Designing a nanobody against a TIGR04540 family protein

The site on this TIGR04540 family protein from Bacilli posed a problem of mixed chemistry. Its largely helical surface set aromatic and aliphatic side chains among acids and bases, so a binder had to cover greasy groups without stranding charged ones away from water.

The target sequence, possibly one domain of the protein: MDFRRFYRTQRELGTAINEIIDAYWAEQLNDQQLSEKVKSIYKWNQEKLMKEQDFTTVIRQMCGKRRLKIVKDVLNNTEKA

The starting nanobody: QVQLVESGGGSVQAGGSLRLSCAASGSTSDVFTYGWFRQAPGKEREGVAALRTKIGRTYYANSVKGRFTVSLDNAKNTVYLQMNSLKPEDTALYYCAASTSFSLGVITEDAYDYWGQGTQVTVSA

A model of the two together, with the target as the first chain:
């Protein structure tokens, strides 16, 4: 459960995203912790996470729609505050 | 689309209890959070309680902690608000709301996409 800010590969990034979301679903992270970790992932790993205005193919394949919807929700709602 | 219908409102003396119900229909499997809000005359609508459907985590405004309990019956798609130790200050129109997305502000209006019509709760001294 060591969540770094920067990841060298898209596969490492996808694994980290899955661990963050799964920890939230297991109630090991609260809402604020989920938001903070997802924002950190976005801030430090944009090129591996995003291509144009969508997630990269590797990230989409590894994480799946349900996990990435939560990631997208966090990022969209945070920018409105 | 999610439709919400509240019931269970009424008049009660201070110190009494009421249980509000919110029957949800439509795409209820898409609901991420249910919330209860209230609006007293001349005041802004405020969040009272919320529940994350998948994990069951509950949230409460400070003014109602320890007195109100939100719960969900998945089999009936019905959200409840049990209100105990009611005070005249709890007098308001109570609304049920639903959201299909994650948001940090679970007791803020902006977090919710679907709303019920409201049910009146009146607490007399």
């Amino acid at each position: 459960m060591d969540f770094r800010r920067f990841y060298r590969t898209q596969r490492e990034l996808g694994t980290a995203i899955n661990e963050i979301i799964d920890a939230y679903w297991a109630e090991q992270l609260n809402d604020q912790q989920l938001s903070e970790k997802v924002k950190s992932i976005y801030k430090w790993n944009q090129e591996k996470l995003m291509k144009e205005q969508d997630f990269t193919t590797v990230i989409r394949q590894m994480c799946g729609k349900r996990r990435l919807k939560i990631v997208k929700d966090v990022l969209n709602n945070t920018e409105k505050a | 689309q999610v439709q919400l219908v509240e019931s269970g409102g009424g008049s009660v003396q201070a110190g009494g209890s009421l249980r509000l119900s919110c029957a949800a229909s439509g795409s209820t499997s898409d609901v991420f959070t249910y919330g209860w809000f209230r609006q007293a005359p001349g005041k802004e609508r405020e969040g009272v309680a919320a529940l994350r459907t998948k994990i069951g985590r509950t949230y409460y405004a400070n003014s109602v902690k320890g007195r109100f309990t939100v719960s969900l019956d998945n089999a009936k798609n019905t959200v409840y608000l049990q209100m105990n130790s009611l005070k005249p200050e709890d007098t308001a129109l109570y609304y049920c709301a639903a959201s299909t997305s994650f948001s940090l502000g679970v007791i803020t209006e902006d977090a919710y996409d679907y709303w019920g019509q409201g049910t009146q709760v009146t607490v007399s001294a």

Every structure and every verdict on binding here came from computation, not experiment. Residues are numbered sequentially along each chain, not by an antibody scheme.

At the start, the binder's CDR2 loop lay against target Y24, W25, E27 and D31. Its CDR3 reached target D31, L34, S35, K69, D73, V74 and N77, and CDR1 touched target I70. Each candidate carried substitutions in the binder and was compared with the incumbent, the best design up to then.

The first candidate combined R to M at position 52, Y to R at position 59 and L to S at position 104. All three old residues met target D31: R52 by a salt bridge, Y59 by a hydrogen bond and L104 by packing, which extended to S35. The calculation strongly disfavored it and found no reliable binding geometry. Disturbing all three partners of D31 was probably too much.

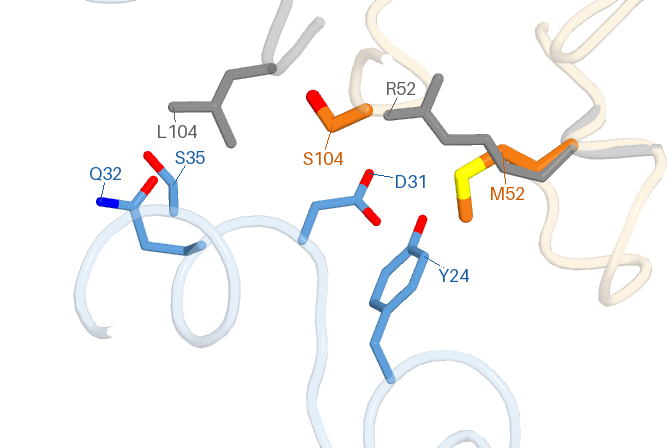
L to S at position 104 and R to M at position 52, overlaid on the earlier pose near target Y24, D31, Q32 and S35, with old side chains gray, new ones orange and target residues blue. In every panel, a dashed line is a polar contact in that particular model; the text follows the consensus of the predictions, so the two can differ.

In CDR2 came K to R at position 54 and I to T at position 55. K54 had rested on target W25, near the like-charged R66, and I55 on Y24, W25 and E27. This pair scored above the incumbent and replaced it. R54 kept the same neighbors, while T55 held W25 and E27 but released Y24. Arginine's flat guanidinium may suit the tryptophan ring, and threonine the acidic E27, though neither was tested alone.

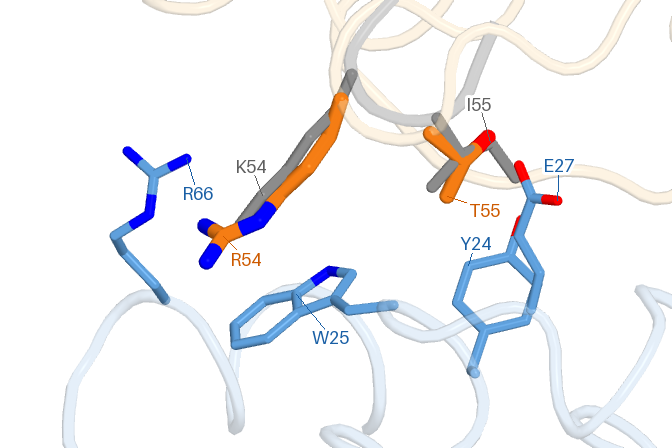
I to T at position 55 and K to R at position 54, with target Y24, W25, E27 and R66.

Y to N at position 59 replaced the tyrosine that hydrogen-bonded to target D31. It was predicted to weaken binding greatly. N59 made no lasting contact, although binder F32 picked up target K69. Asparagine can donate a hydrogen bond, but was probably too short to deliver it.

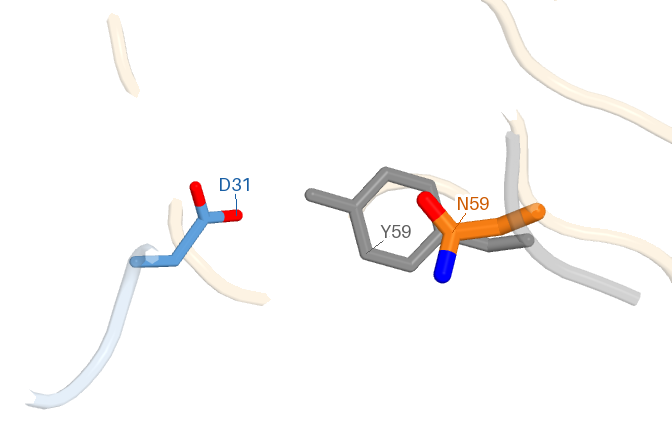
Y to N at position 59, with target D31.

Another candidate paired T to Y at position 55 with F to R at position 102. T55 had touched target W25 and E27. F102 had packed against target D31, L34, D73 and V74, its backbone hydrogen-bonding to D73 and N77. The result fell far below the incumbent in silico, and its placement was uncertain. A charge among those hydrophobic groups was a likely cost, though the bulkier tyrosine could have contributed.

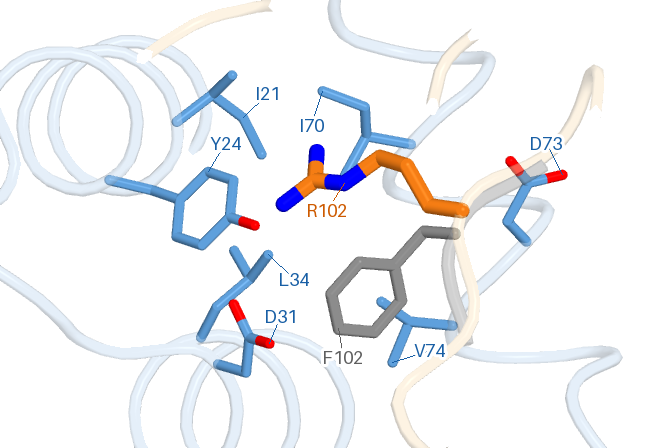
F to R at position 102, overlaid on the earlier pose near target Y24, D31, L34, I70, D73 and V74.

R to K at position 54 was tried with G to S at position 105. R54 had leaned on target W25, while G105 had no regular partner. The calculation disfavored the pair. Neither new residue held a contact, so losing W25 may have mattered, although lysine had reached that ring in the starting design.

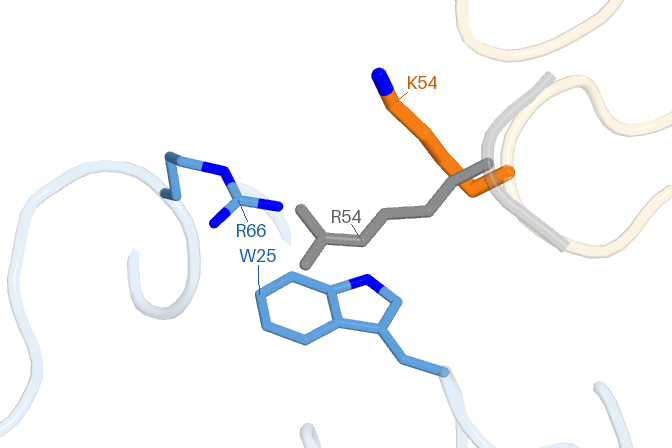
R to K at position 54, with target W25 and R66.

Within CDR3, S to D at position 103 accompanied G to L at position 105. S103 had only grazed target N77, and G105 had stayed clear. This candidate badly underperformed in silico, yielding no dependable complex. The sparse original contacts did not explain why; an acid near target E79 or a strained loop were possibilities.

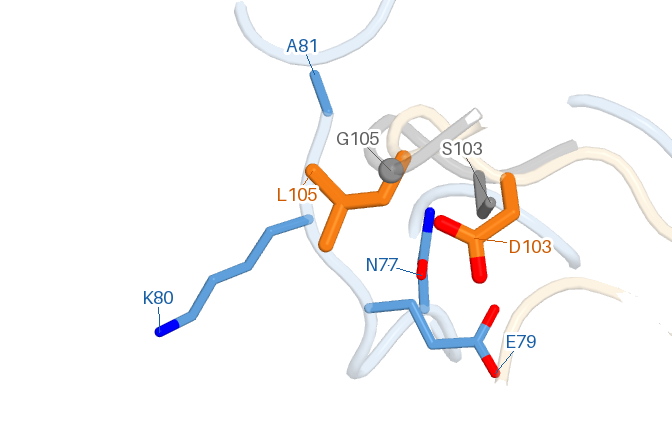
S to D at position 103 and G to L at position 105, overlaid on the earlier pose near target N77, E79, K80 and A81.

The next set was L to A at position 104, V to P at position 106 and D to L at position 110. L104 had covered target D31 and S35, V106 had brushed D31, and D110 had no stable contact. Predicted binding weakened sharply, and the nanobody could not be placed with confidence. Alanine offers little packing surface and proline restricts the backbone, so either might have unsettled CDR3.

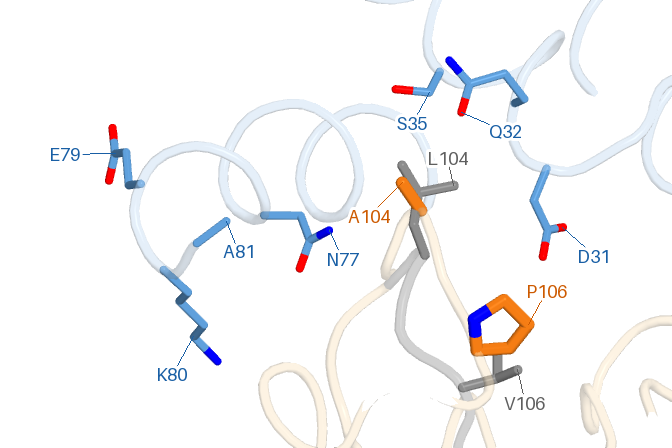
L to A at position 104 and V to P at position 106, with target D31, Q32, S35 and N77.

Y to Q at position 59 put a longer amide in place of the hydrogen-bond donor to target D31. It scored below the incumbent, though less severely than asparagine had. Q59 held no contact, while binder R57 gained a hydrogen bond to the backbone of target L29. Together, the two amides suggested that tyrosine's reach and rigidity mattered more than polarity alone.

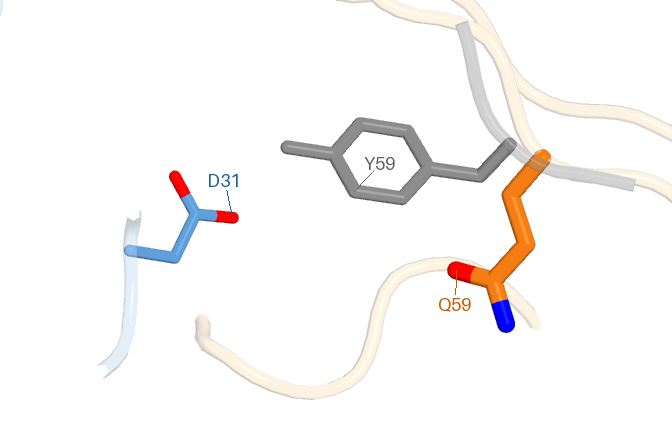
Y to Q at position 59, with target D31.

R to Y at position 54 and T to P at position 55 altered the residues lying on target W25, with R54 also near R66 and T55 on E27. The calculation found essentially no difference, and the incumbent stayed. Y54 and P55 preserved the packing and removed the like-charge pairing. Binder F32 gained target K69, R57 bonded to the L29 backbone, and F102 traded D31 for I70, but T100 lost its backbone bond to K69. Gains and losses may have cancelled.

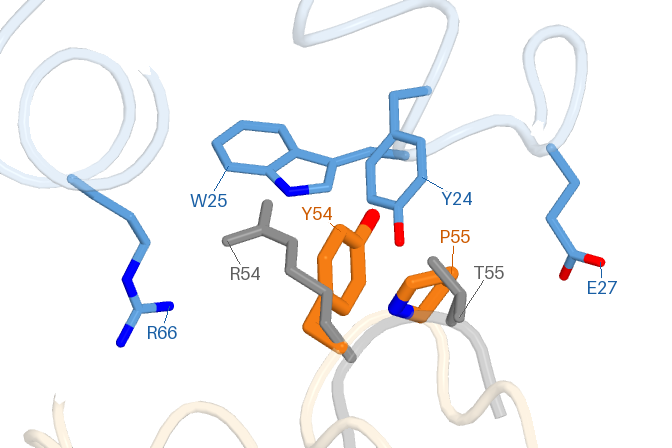
T to P at position 55 and R to Y at position 54, with target Y24, W25, E27 and R66.

G to E at position 105, T to S at position 108 and D to S at position 110 changed CDR3 residues that had no persistent target contact. The calculation favored this candidate, making it the incumbent. The new side chains also stayed off the target, so contacts did not account for the gain. An effect on loop shape was conceivable.

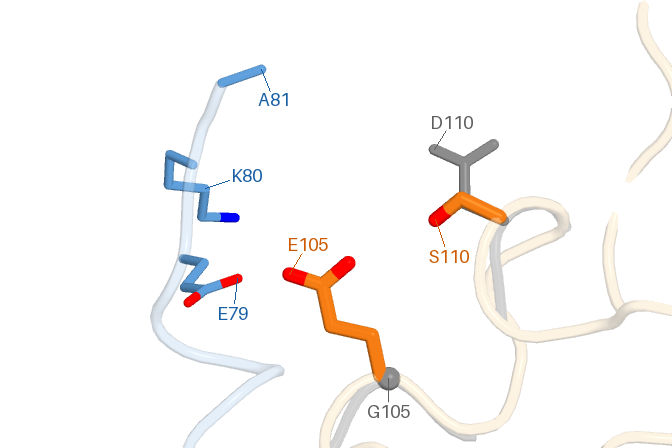
G to E at position 105 and D to S at position 110, with target E79, K80 and A81.

F to Y at position 32 came with L to E at position 104. Binder F32 had packed on target I70, and L104 on D31 and S35. The pair scored far below the incumbent, with no well-defined docking. Glutamate beside D31 would be expected to repel it, although the added hydroxyl near I70 could also have hurt.

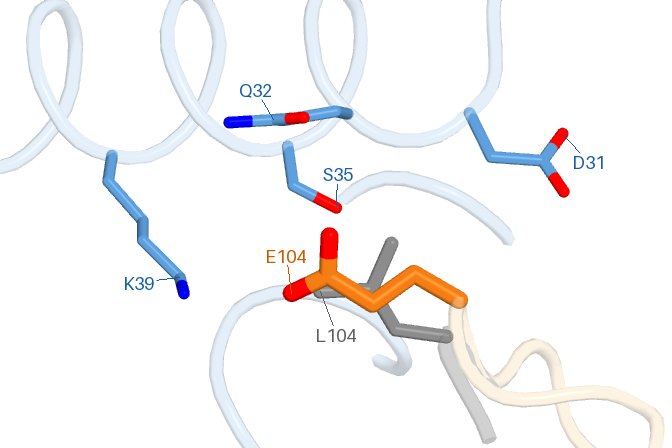
L to E at position 104, with target D31, Q32, S35 and K39.

S to D at position 101 and F to E at position 102 followed. S101 had lightly touched target K69 and D73, while F102 had sat among D31, L34, D73 and V74. The calculation heavily disfavored them and left the orientation unresolved. Removing the ring while adding acids near target D73 probably combined lost packing with repulsion.

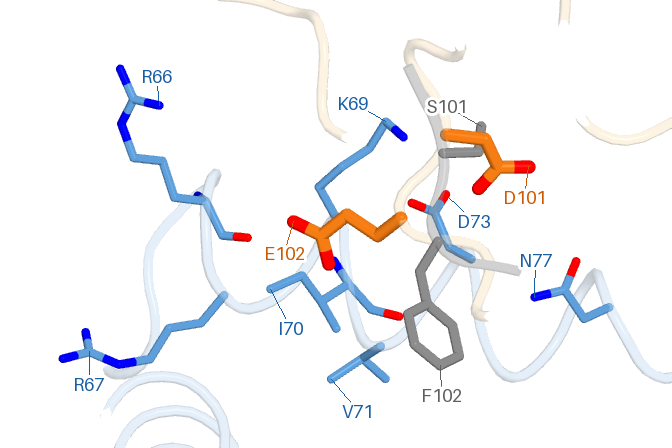
F to E at position 102 and S to D at position 101, overlaid on the earlier pose near target K69, I70, D73 and N77.

One candidate made T to L at position 100 and I to L at position 107. T100 had bonded to target K69 through the backbone, and I107 had no consistent contact. It outperformed the incumbent in silico and took its place. L100 kept the bond, which did not require threonine's side chain, and L107 remained off the target. Binder Y59 now also packed on D31, hinting at a subtle reseating of the loops.

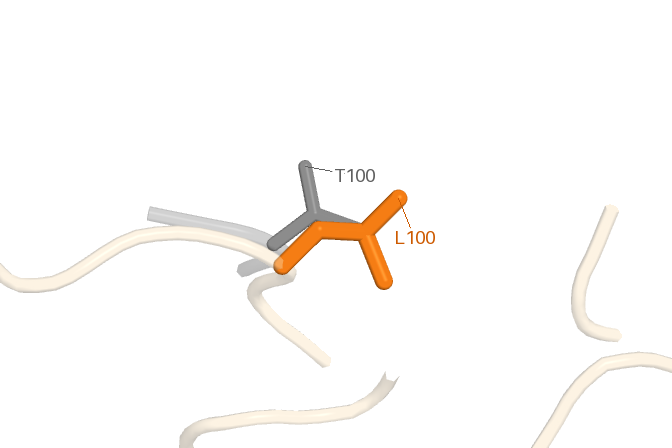
T to L at position 100, with no target residue close enough to be drawn.

F to M at position 32 and R to Y at position 52 replaced the ring on target I70 and the salt-bridge partner of target D31. A large loss of binding was predicted, and no trustworthy arrangement emerged. Tyrosine cannot offset the aspartate's charge, which was a plausible cause, but methionine's share remained unknown.

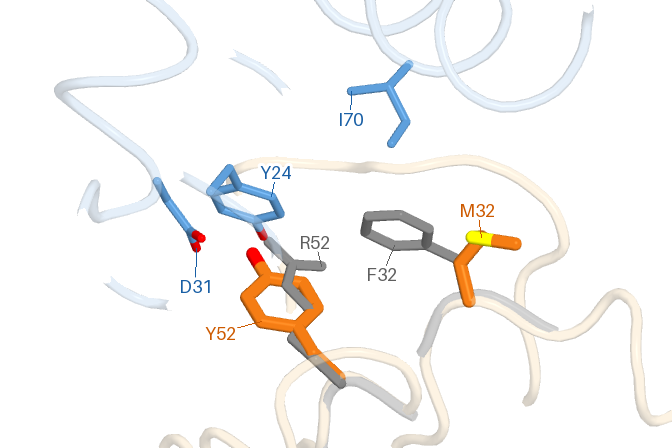
R to Y at position 52 and F to M at position 32, overlaid on the earlier pose near target Y24, D31 and I70.

Next were Y to W at position 59, F to M at position 102 and L to K at position 104. All three originals touched target D31, and F102's contacts by then included Y24. This combination greatly underperformed in silico, without a credible bound structure. Losing the hydroxyl, the phenyl ring and the leucine together probably outweighed any attraction between lysine and D31.

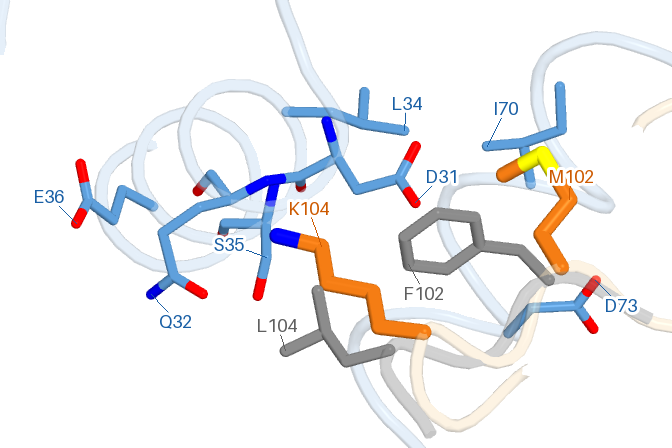
F to M at position 102 and L to K at position 104, overlaid on the earlier pose near target D31, L34, S35, I70 and D73.

S to H at position 103 enlarged a residue that had just skimmed target N77. It was predicted to strengthen binding and became the incumbent. H103 packed against N77, while binder L104 shifted from target S35 to Q32. The imidazole probably supplied a broad polar surface that serine lacked.

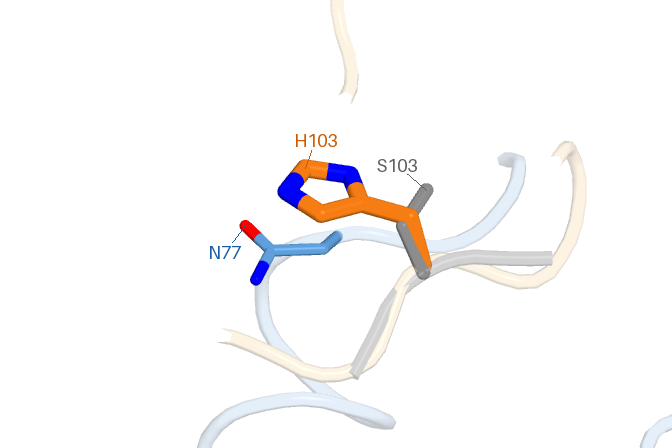
S to H at position 103, with target N77.

That candidate was the best overall, scoring far above the start with a confidently modelled interface. It carried R54, T55, L100, H103, E105, L107, S108 and S110.

Its sequence: QVQLVESGGGSVQAGGSLRLSCAASGSTSDVFTYGWFRQAPGKEREGVAALRTRTGRTYYANSVKGRFTVSLDNAKNTVYLQMNSLKPEDTALYYCAASLSFHLEVLSESAYDYWGQGTQVTVSA

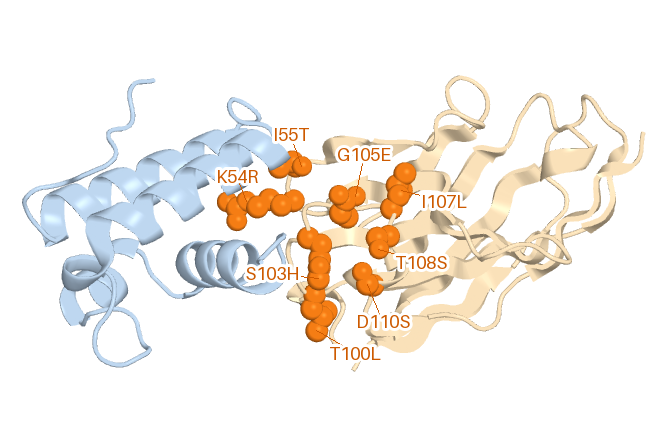
The whole final complex, with the target pale blue, the binder pale orange and side chains that differ from the start as orange spheres.

The predictions favored a binder that surrounded target D31 with a positive charge at position 52, a long, rigid hydrogen-bond donor at 59 and a hydrophobic side chain at 104. They also favored phenylalanine at 102, against target Y24, L34 and V74, with its backbone bonded to D73 and N77. Histidine suited 103, and phenylalanine at 32 covered target I70. Of these preferences, only tyrosine at 59 and histidine at 103 rested on single substitutions.

Positions 54 and 55 were more permissive, with arginine and threonine or tyrosine and proline both packing on target W25. Position 100 contributed through its backbone. The calculations argued against amides at 59 and, in combination with other changes, against removing the charge at 52, replacing the ring at 102, shrinking or charging 104, and placing acids at positions 101 to 104 on this already acidic face.